Interviewer: The target is a DUF1659 domain-containing protein from Bacillaceae: MAQTILIDRQLRLVYDLGLNKEGKQVFKSKTYSNVKPAADSDQLMAAALILSGLQQYPLFAAERLDVNEIQN

The starting minibinder has 77 residues: MDEIEKKVVRELAKKTGLSEEIVEALFAVFDLIAEDPESMIEQVIDTLANYFSKKRNMPEEEALEEIKEVFEKVENQ

The two are predicted to dock like this:
Amino acid sequence: MAQTILIDRQLRLVYDLGLNKEGKQVFKSKTYSNVKPAADSDQLMAAALILSGLQQYPLFAAERLDVNEIQN
Amino acid sequence: MDEIEKKVVRELAKKTGLSEEIVEALFAVFDLIAEDPESMIEQVIDTLANYFSKKRNMPEEEALEEIKEVFEKVENQ
């Protein structure tokens, strides 16, 4: 029977860079790996807000990404 | 927070131009979300190096070395 095993949890912050010179919306992301599995949404959002304050672009989204391996 | 951590925070704030409160918040954030202390320290260093690199318009590798030097100097005291 196959199993899904969490191998990494990541916090991805997406920043809105506005329009480029061709008028297209540009986003930039920063990903933090090795996040505790026990970190909840409040903790992740608090982290996102503090980390976003270190750069000039507005935070567009804070995303939790889970990397899972499927094993037999 | 112990005396060594307080010295690190103070020296990093001086180096980067960030307030001690912001530097403390970074340590707290990564302590909260990182899996282990080594990962926490690496993420603090990488975050500050990226900030410092952009602030000073220098290569990120050079900024990384300057941030690491702060840790080394404080640990040797």
């Amino acid at each position: 029977m196959a199993q899904t095993i969490l191998i990494d949890r990541q916090l991805r912050l997406v920043y809105d860079l506005g329009l480029n010179k061709e008028g297209k919306q540009v986003f930039k992301s920063k990903t933090y790996s090795n996040v505790k599995p026990a970190a909840d949404s409040d903790q992740l959002m608090a982290a996102a807000l503090i980390l976003s304050g270190l750069q000039q672009y507005p935070l567009f989204a804070a995303e939790r990404l889970d990397v899972n391996e499927i094993q037999n | 927070m112990d005396e060594i951590e307080k010295k690190v925070v103070r020296e990093l704030a001086k180096k980067t131009g960030l307030s001690e409160e912001i530097v403390e918040a970074l340590f707290a954030v990564f302590d909260l979300i990182a899996e282990d202390p080594e990962s926490m320290i690496e993420q603090v260093i990488d975050t500050l190096a990226n900030y410092f690199s952009k602030k000073r318009n220098m290569p990120e590798e050079e900024a990384l070395e300057e941030i690491k030097e702060v840790f080394e100097k404080v640990e040797n005291q």

Where do they meet?

Designer: Mainly, the binder's second helix lies against target helix residues A47, I50, L51 and L54, strand residue Y32, and the loop around N34 and K36. Every structure and binding effect here is computed, not measured.

Interviewer: Round one makes L18V, F30Y and L32F. Binder L18 contacts target L54, F30 meets Y32 and L51, and L32 meets Q43 and K36. Does the binder hold on differently?

Designer: Yes, it's predicted to lose hold, with no reliable placement. Added bulk may crowd the interface, but no change is tested alone.

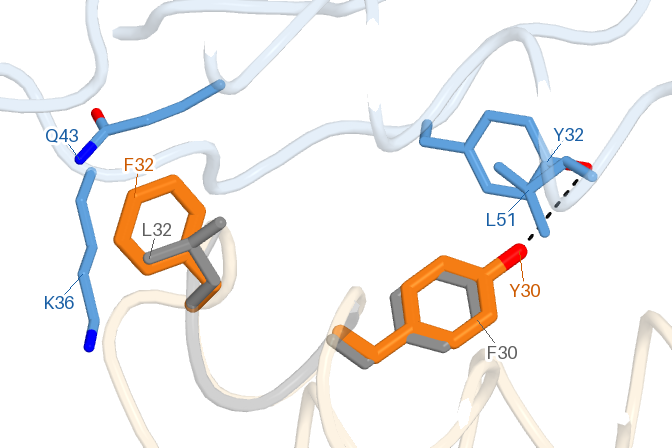
F30Y and L32F near target Y32, K36, Q43 and L51, with old side chains gray, new ones orange and target residues blue. Each close-up shows one of several predicted models, with close polar atoms joined by dashes; the description keeps to bonds found in a majority of the models.

Interviewer: What's the verdict on A25H with Y51L? The old residues rest on target I50 and L54, respectively.

Designer: Neutral in the prediction, so the parent stays. H25 only grazes target I50. Binder L51 keeps target L54, though L18 loses it, so that contact seems not to require a ring.

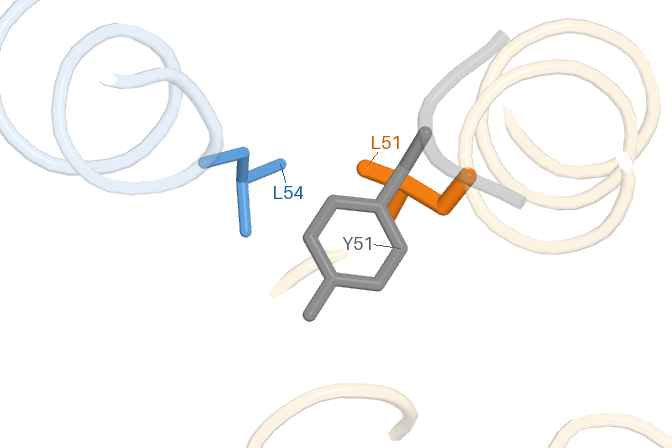
Y51L beside target L54.

Interviewer: Comment on L32E with I33E. Both old residues hydrogen-bond to target K36, while L32 touches Q43 and I33 touches A47.

Designer: The pair disfavours predicted binding, leaving no dependable pose. Burying two charges probably costs more than the nearby lysine repays.

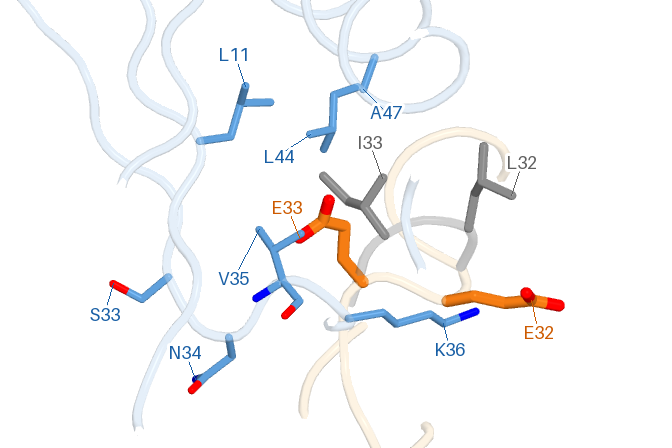
L32E and I33E laid onto the earlier pose, near target L11, V35, K36, L44 and A47.

Interviewer: Is L26K with F30Q a gain in affinity? L26 sits on target L54, and F30 on Y32 and L51.

Designer: No, expected affinity falls, and the binder's position becomes uncertain. Polar side chains likely suit this greasy surface poorly.

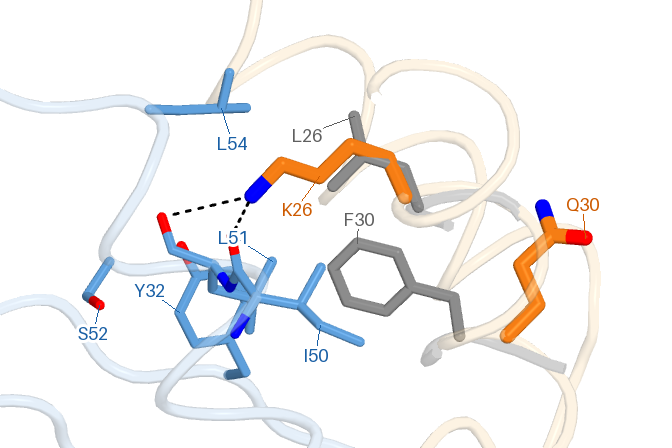
L26K and F30Q near target Y32, L51 and L54.

Interviewer: Tell me whether E35S with Q43L affects binding. E35 pairs backbones with target N34, and binder Q43 touches target Y32 and hydrogen-bonds to S33.

Designer: It doesn't appear to in the model, so neither is kept. S35 retains the pairing and adds a bond to target N34, while L43 keeps Y32 but loses S33. The trade may even out.

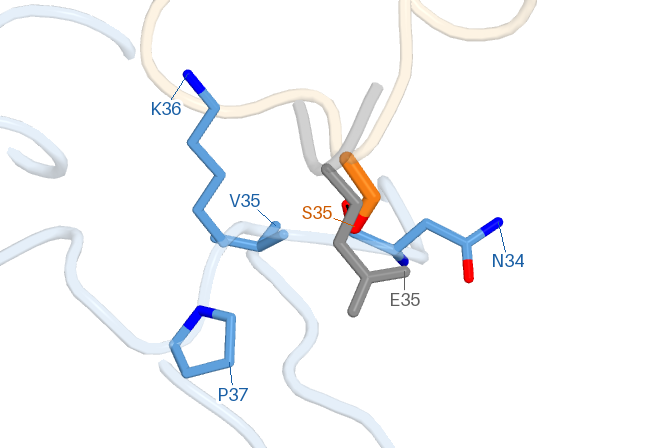
E35S beside target N34, V35, K36 and P37.

Interviewer: I33 touches target A47 and pairs backbones with K36. Is I33L predicted to bind more strongly?

Designer: Yes, and it becomes the parent. L33 nestles against target L11, Y32 and V35. Binder L32 takes over the K36 pairing and reaches A39, while E35 loses its N34 pairing. Leucine branches farther from the backbone, which probably fits this hydrophobic niche better.

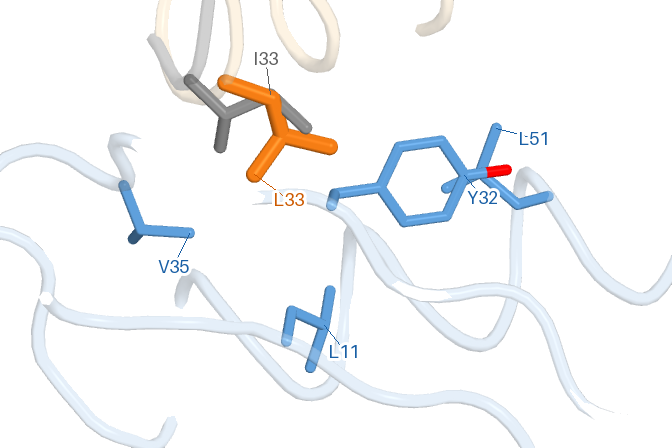
I33L near target L11, Y32, V35 and L51, with the old binder laid onto the new pose.

Interviewer: Binder T47, in the third helix, just brushes target L54. Does T47N alter the hold?

Designer: Yes, the predicted hold loosens. N47 skims target K30, Y32 and L54, and such faint contacts don't explain the loss.

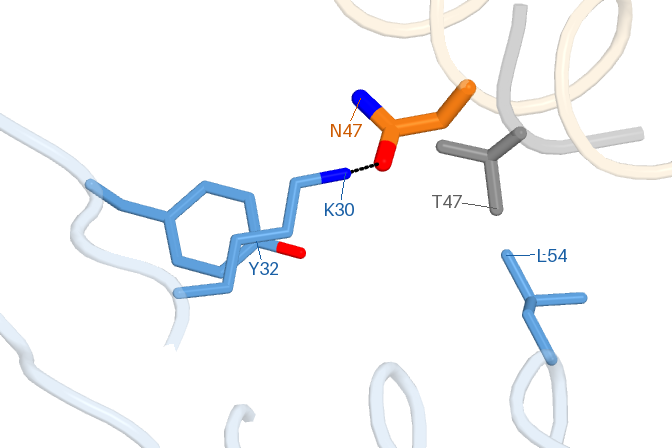
T47N near target K30, Y32 and L54.

Interviewer: Binder Q43 now only grazes target Y32. What's the verdict on Q43W?

Designer: Computed binding is about unchanged, so the parent stands. Tryptophan covers target Y32 and S33, but binder A25 loses target I50 and V29 loses L51, perhaps cancelling the gain.

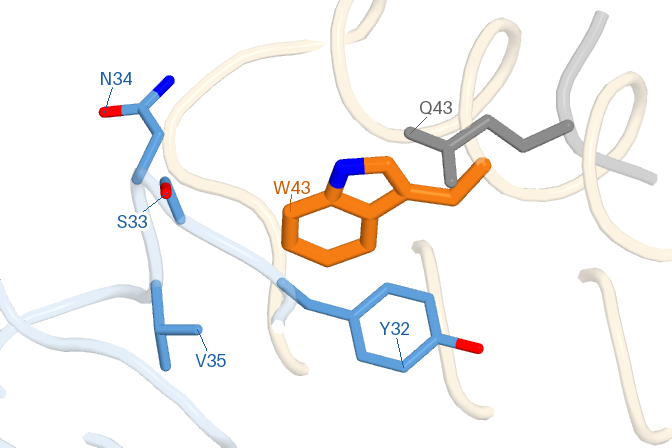
Q43W beside target Y32, S33, N34 and V35.

Interviewer: Comment on L18Q with V29F. L18 contacts target L54, and V29 contacts A47, I50 and L51.

Designer: They disfavour binding in the prediction. Q18 keeps target L54, and F29 reaches L11, Y32, A47 and L51. Despite those contacts, the ring may be too bulky, or glutamine too polar.

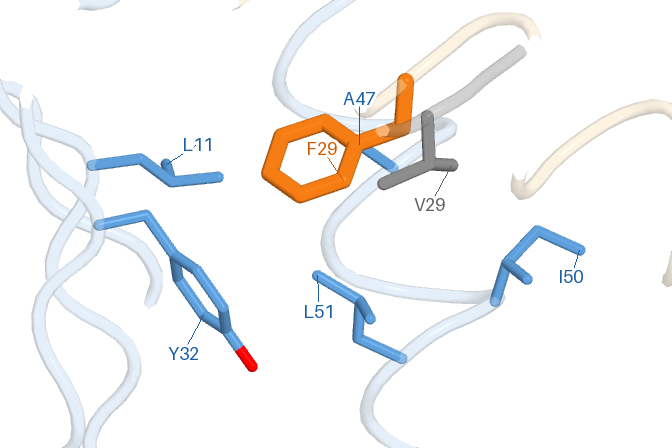
V29F among target L11, Y32, A47, I50 and L51.

Interviewer: Are V29A, A34D and F52L a gain in affinity? V29 has those same partners, while A34 and F52 have no stable ones.

Designer: Yes, predicted affinity improves, and all three carry forward. A29 rests on target A47, D34 brushes N34, L52 stays clear, and binder L26 gains target I50. A smaller residue 29 may let the helices settle together, though credit can't be divided.

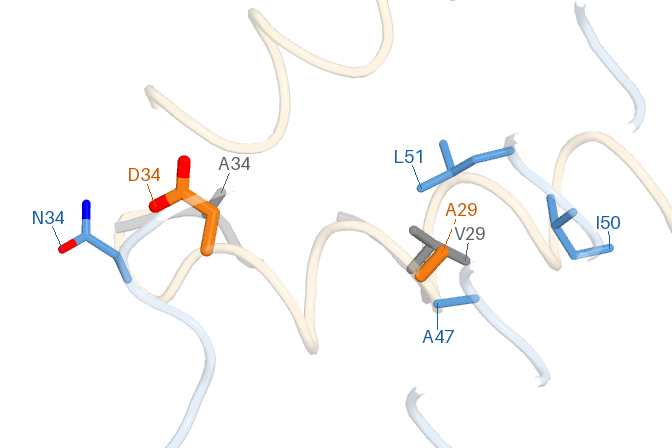
V29A and A34D near target N34, A47, I50 and L51.

Interviewer: Tell me whether A25G with D34K affects binding. A25 lies on target I50, and D34 lightly touches N34.

Designer: It seems to: modelled binding improves, giving a new parent. G25 hardly reaches target I50, and K34 skims N34 and K36. These contacts offer no clear explanation.

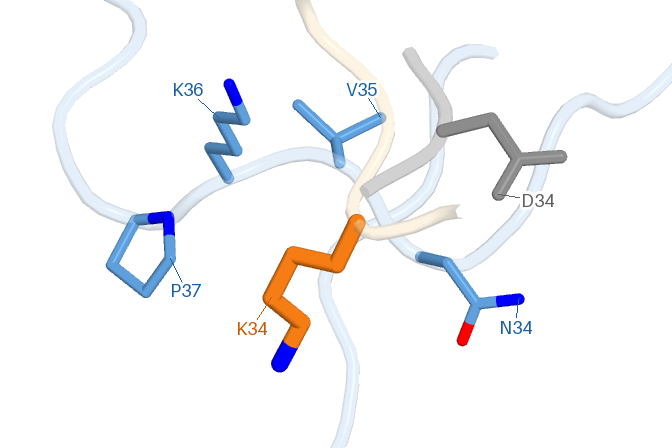
D34K beside target N34, V35, K36 and P37.

Interviewer: Next come G25K, K34D and E35V. G25 grazes target I50, K34 grazes N34 and K36, and E35 grazes N34. Is stronger binding predicted?

Designer: No, it appears weaker. K25 leans on target I50, D34 brushes N34, and V35 has no lasting contact. Undoing the previous round's changes may contribute, but E35V confounds that.

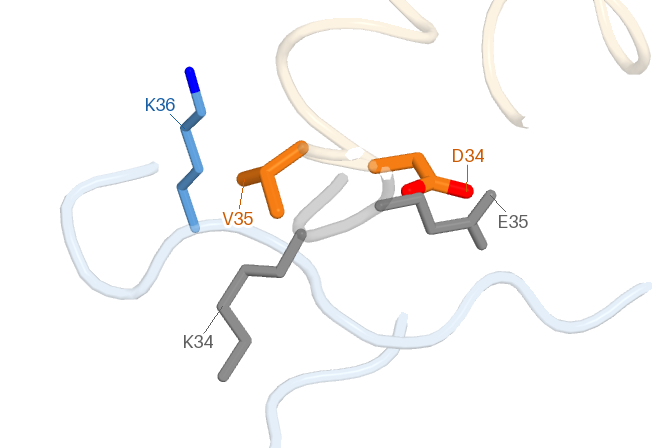
K34D and E35V near target K36, with the old binder laid onto the new pose.

Interviewer: Do I22Y, A29L and T47V alter the hold? I22 skims target I50 and L54, A29 sits on A47, and T47 skims L54.

Designer: Yes, the predicted hold is far weaker, with no trustworthy pose. Crowding at 29 would fit the V29F round, though either other change could be responsible.

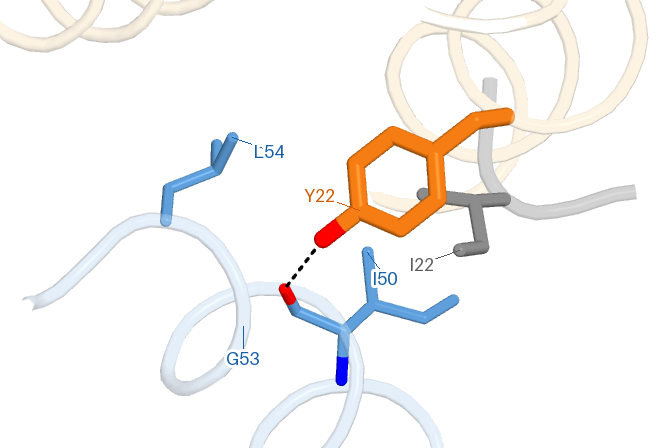
I22Y near target I50, G53 and L54.

Interviewer: What's the verdict on L33A with Y51M? L33 contacts target Y32 and V35, and Y51 contacts L54.

Designer: Strongly unfavourable in the prediction, and the binder finds no clear placement. Position 51 tolerated leucine earlier, so I suspect alanine leaves the niche at 33 empty.

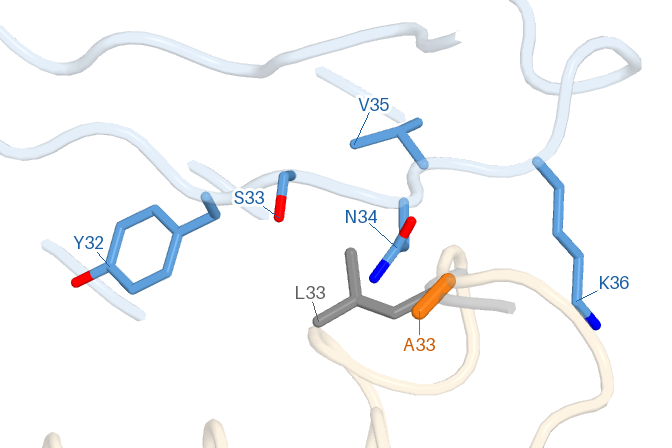
L33A near target Y32, S33, N34, V35 and K36.

Interviewer: Comment on L32G with K34V. L32 pairs backbones with target K36 and touches Q43 and L44, while K34 brushes N34 and K36.

Designer: They sharply disfavour predicted binding. G32 only skims target K36 and Q43, and V34 skims S33, N34 and K36, although binder L33 picks up the K36 pairing. Glycine probably sacrifices both packing and helix stability.

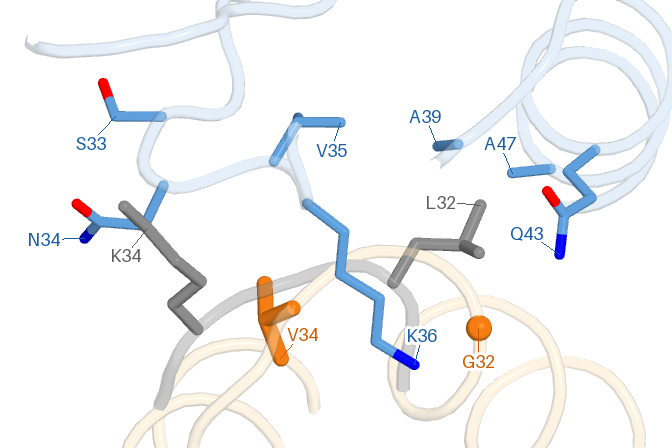
L32G and K34V near target S33, N34, K36 and Q43.

Interviewer: Is I22L with D31S a gain in affinity? I22 grazes target I50 and L54, and D31 hydrogen-bonds to K36 through a backbone contact.

Designer: Yes, expected affinity rises, and both are kept. L22 settles on target G53, while S31 only brushes K36. Binder L33 takes the K36 pairing from L32 and gains A47, and A29 gains I50, though L18 and L26 give up some contact. Leucine may fill the space over glycine, but neither change is isolated.

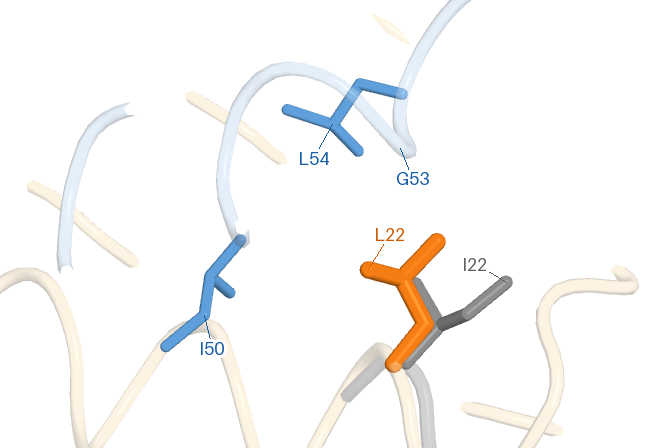
I22L near target I50, G53 and L54, with the old binder laid onto the new pose.

Interviewer: Which design comes out best?

Designer: That one, with a confidently modelled interface and far better predicted binding than the start. It carries I22L, A25G, V29A, D31S, I33L, A34K and F52L: MDEIEKKVVRELAKKTGLSEELVEGLFAAFSLLKEDPESMIEQVIDTLANYLSKKRNMPEEEALEEIKEVFEKVENQ

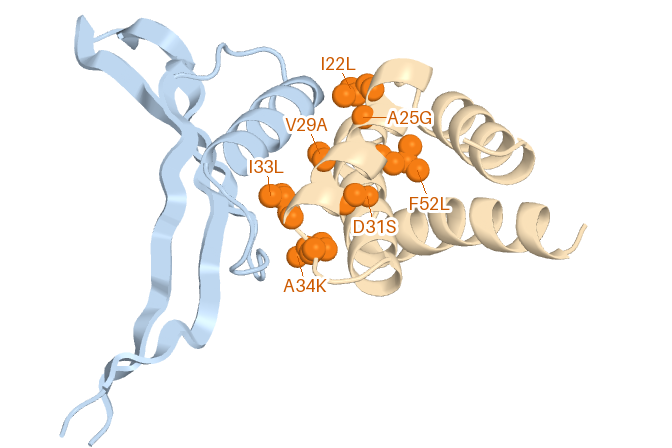
The final complex, target pale blue and binder pale orange, with side chains that differ from the start as orange spheres.

Interviewer: So what does this target want?

Designer: The predictions favour a hydrophobic helix face: binder L22 on target G53, L26 on L54, a small A29 against A47, I50 and L51, and F30 on Y32 and L51. Leucine at 33, the only improvement shown alone, meets target L11, V35 and A47 and pairs backbones with K36. Beside it, binder L32 covers target Q43, and K34 hydrogen-bonds to the backbone of S33 and N34.

They argue against asparagine at binder position 47 and, from combined changes only, against bulk at 29, polar or charged residues at 26, 30, 32 and 33, and shrinking 32 or 33.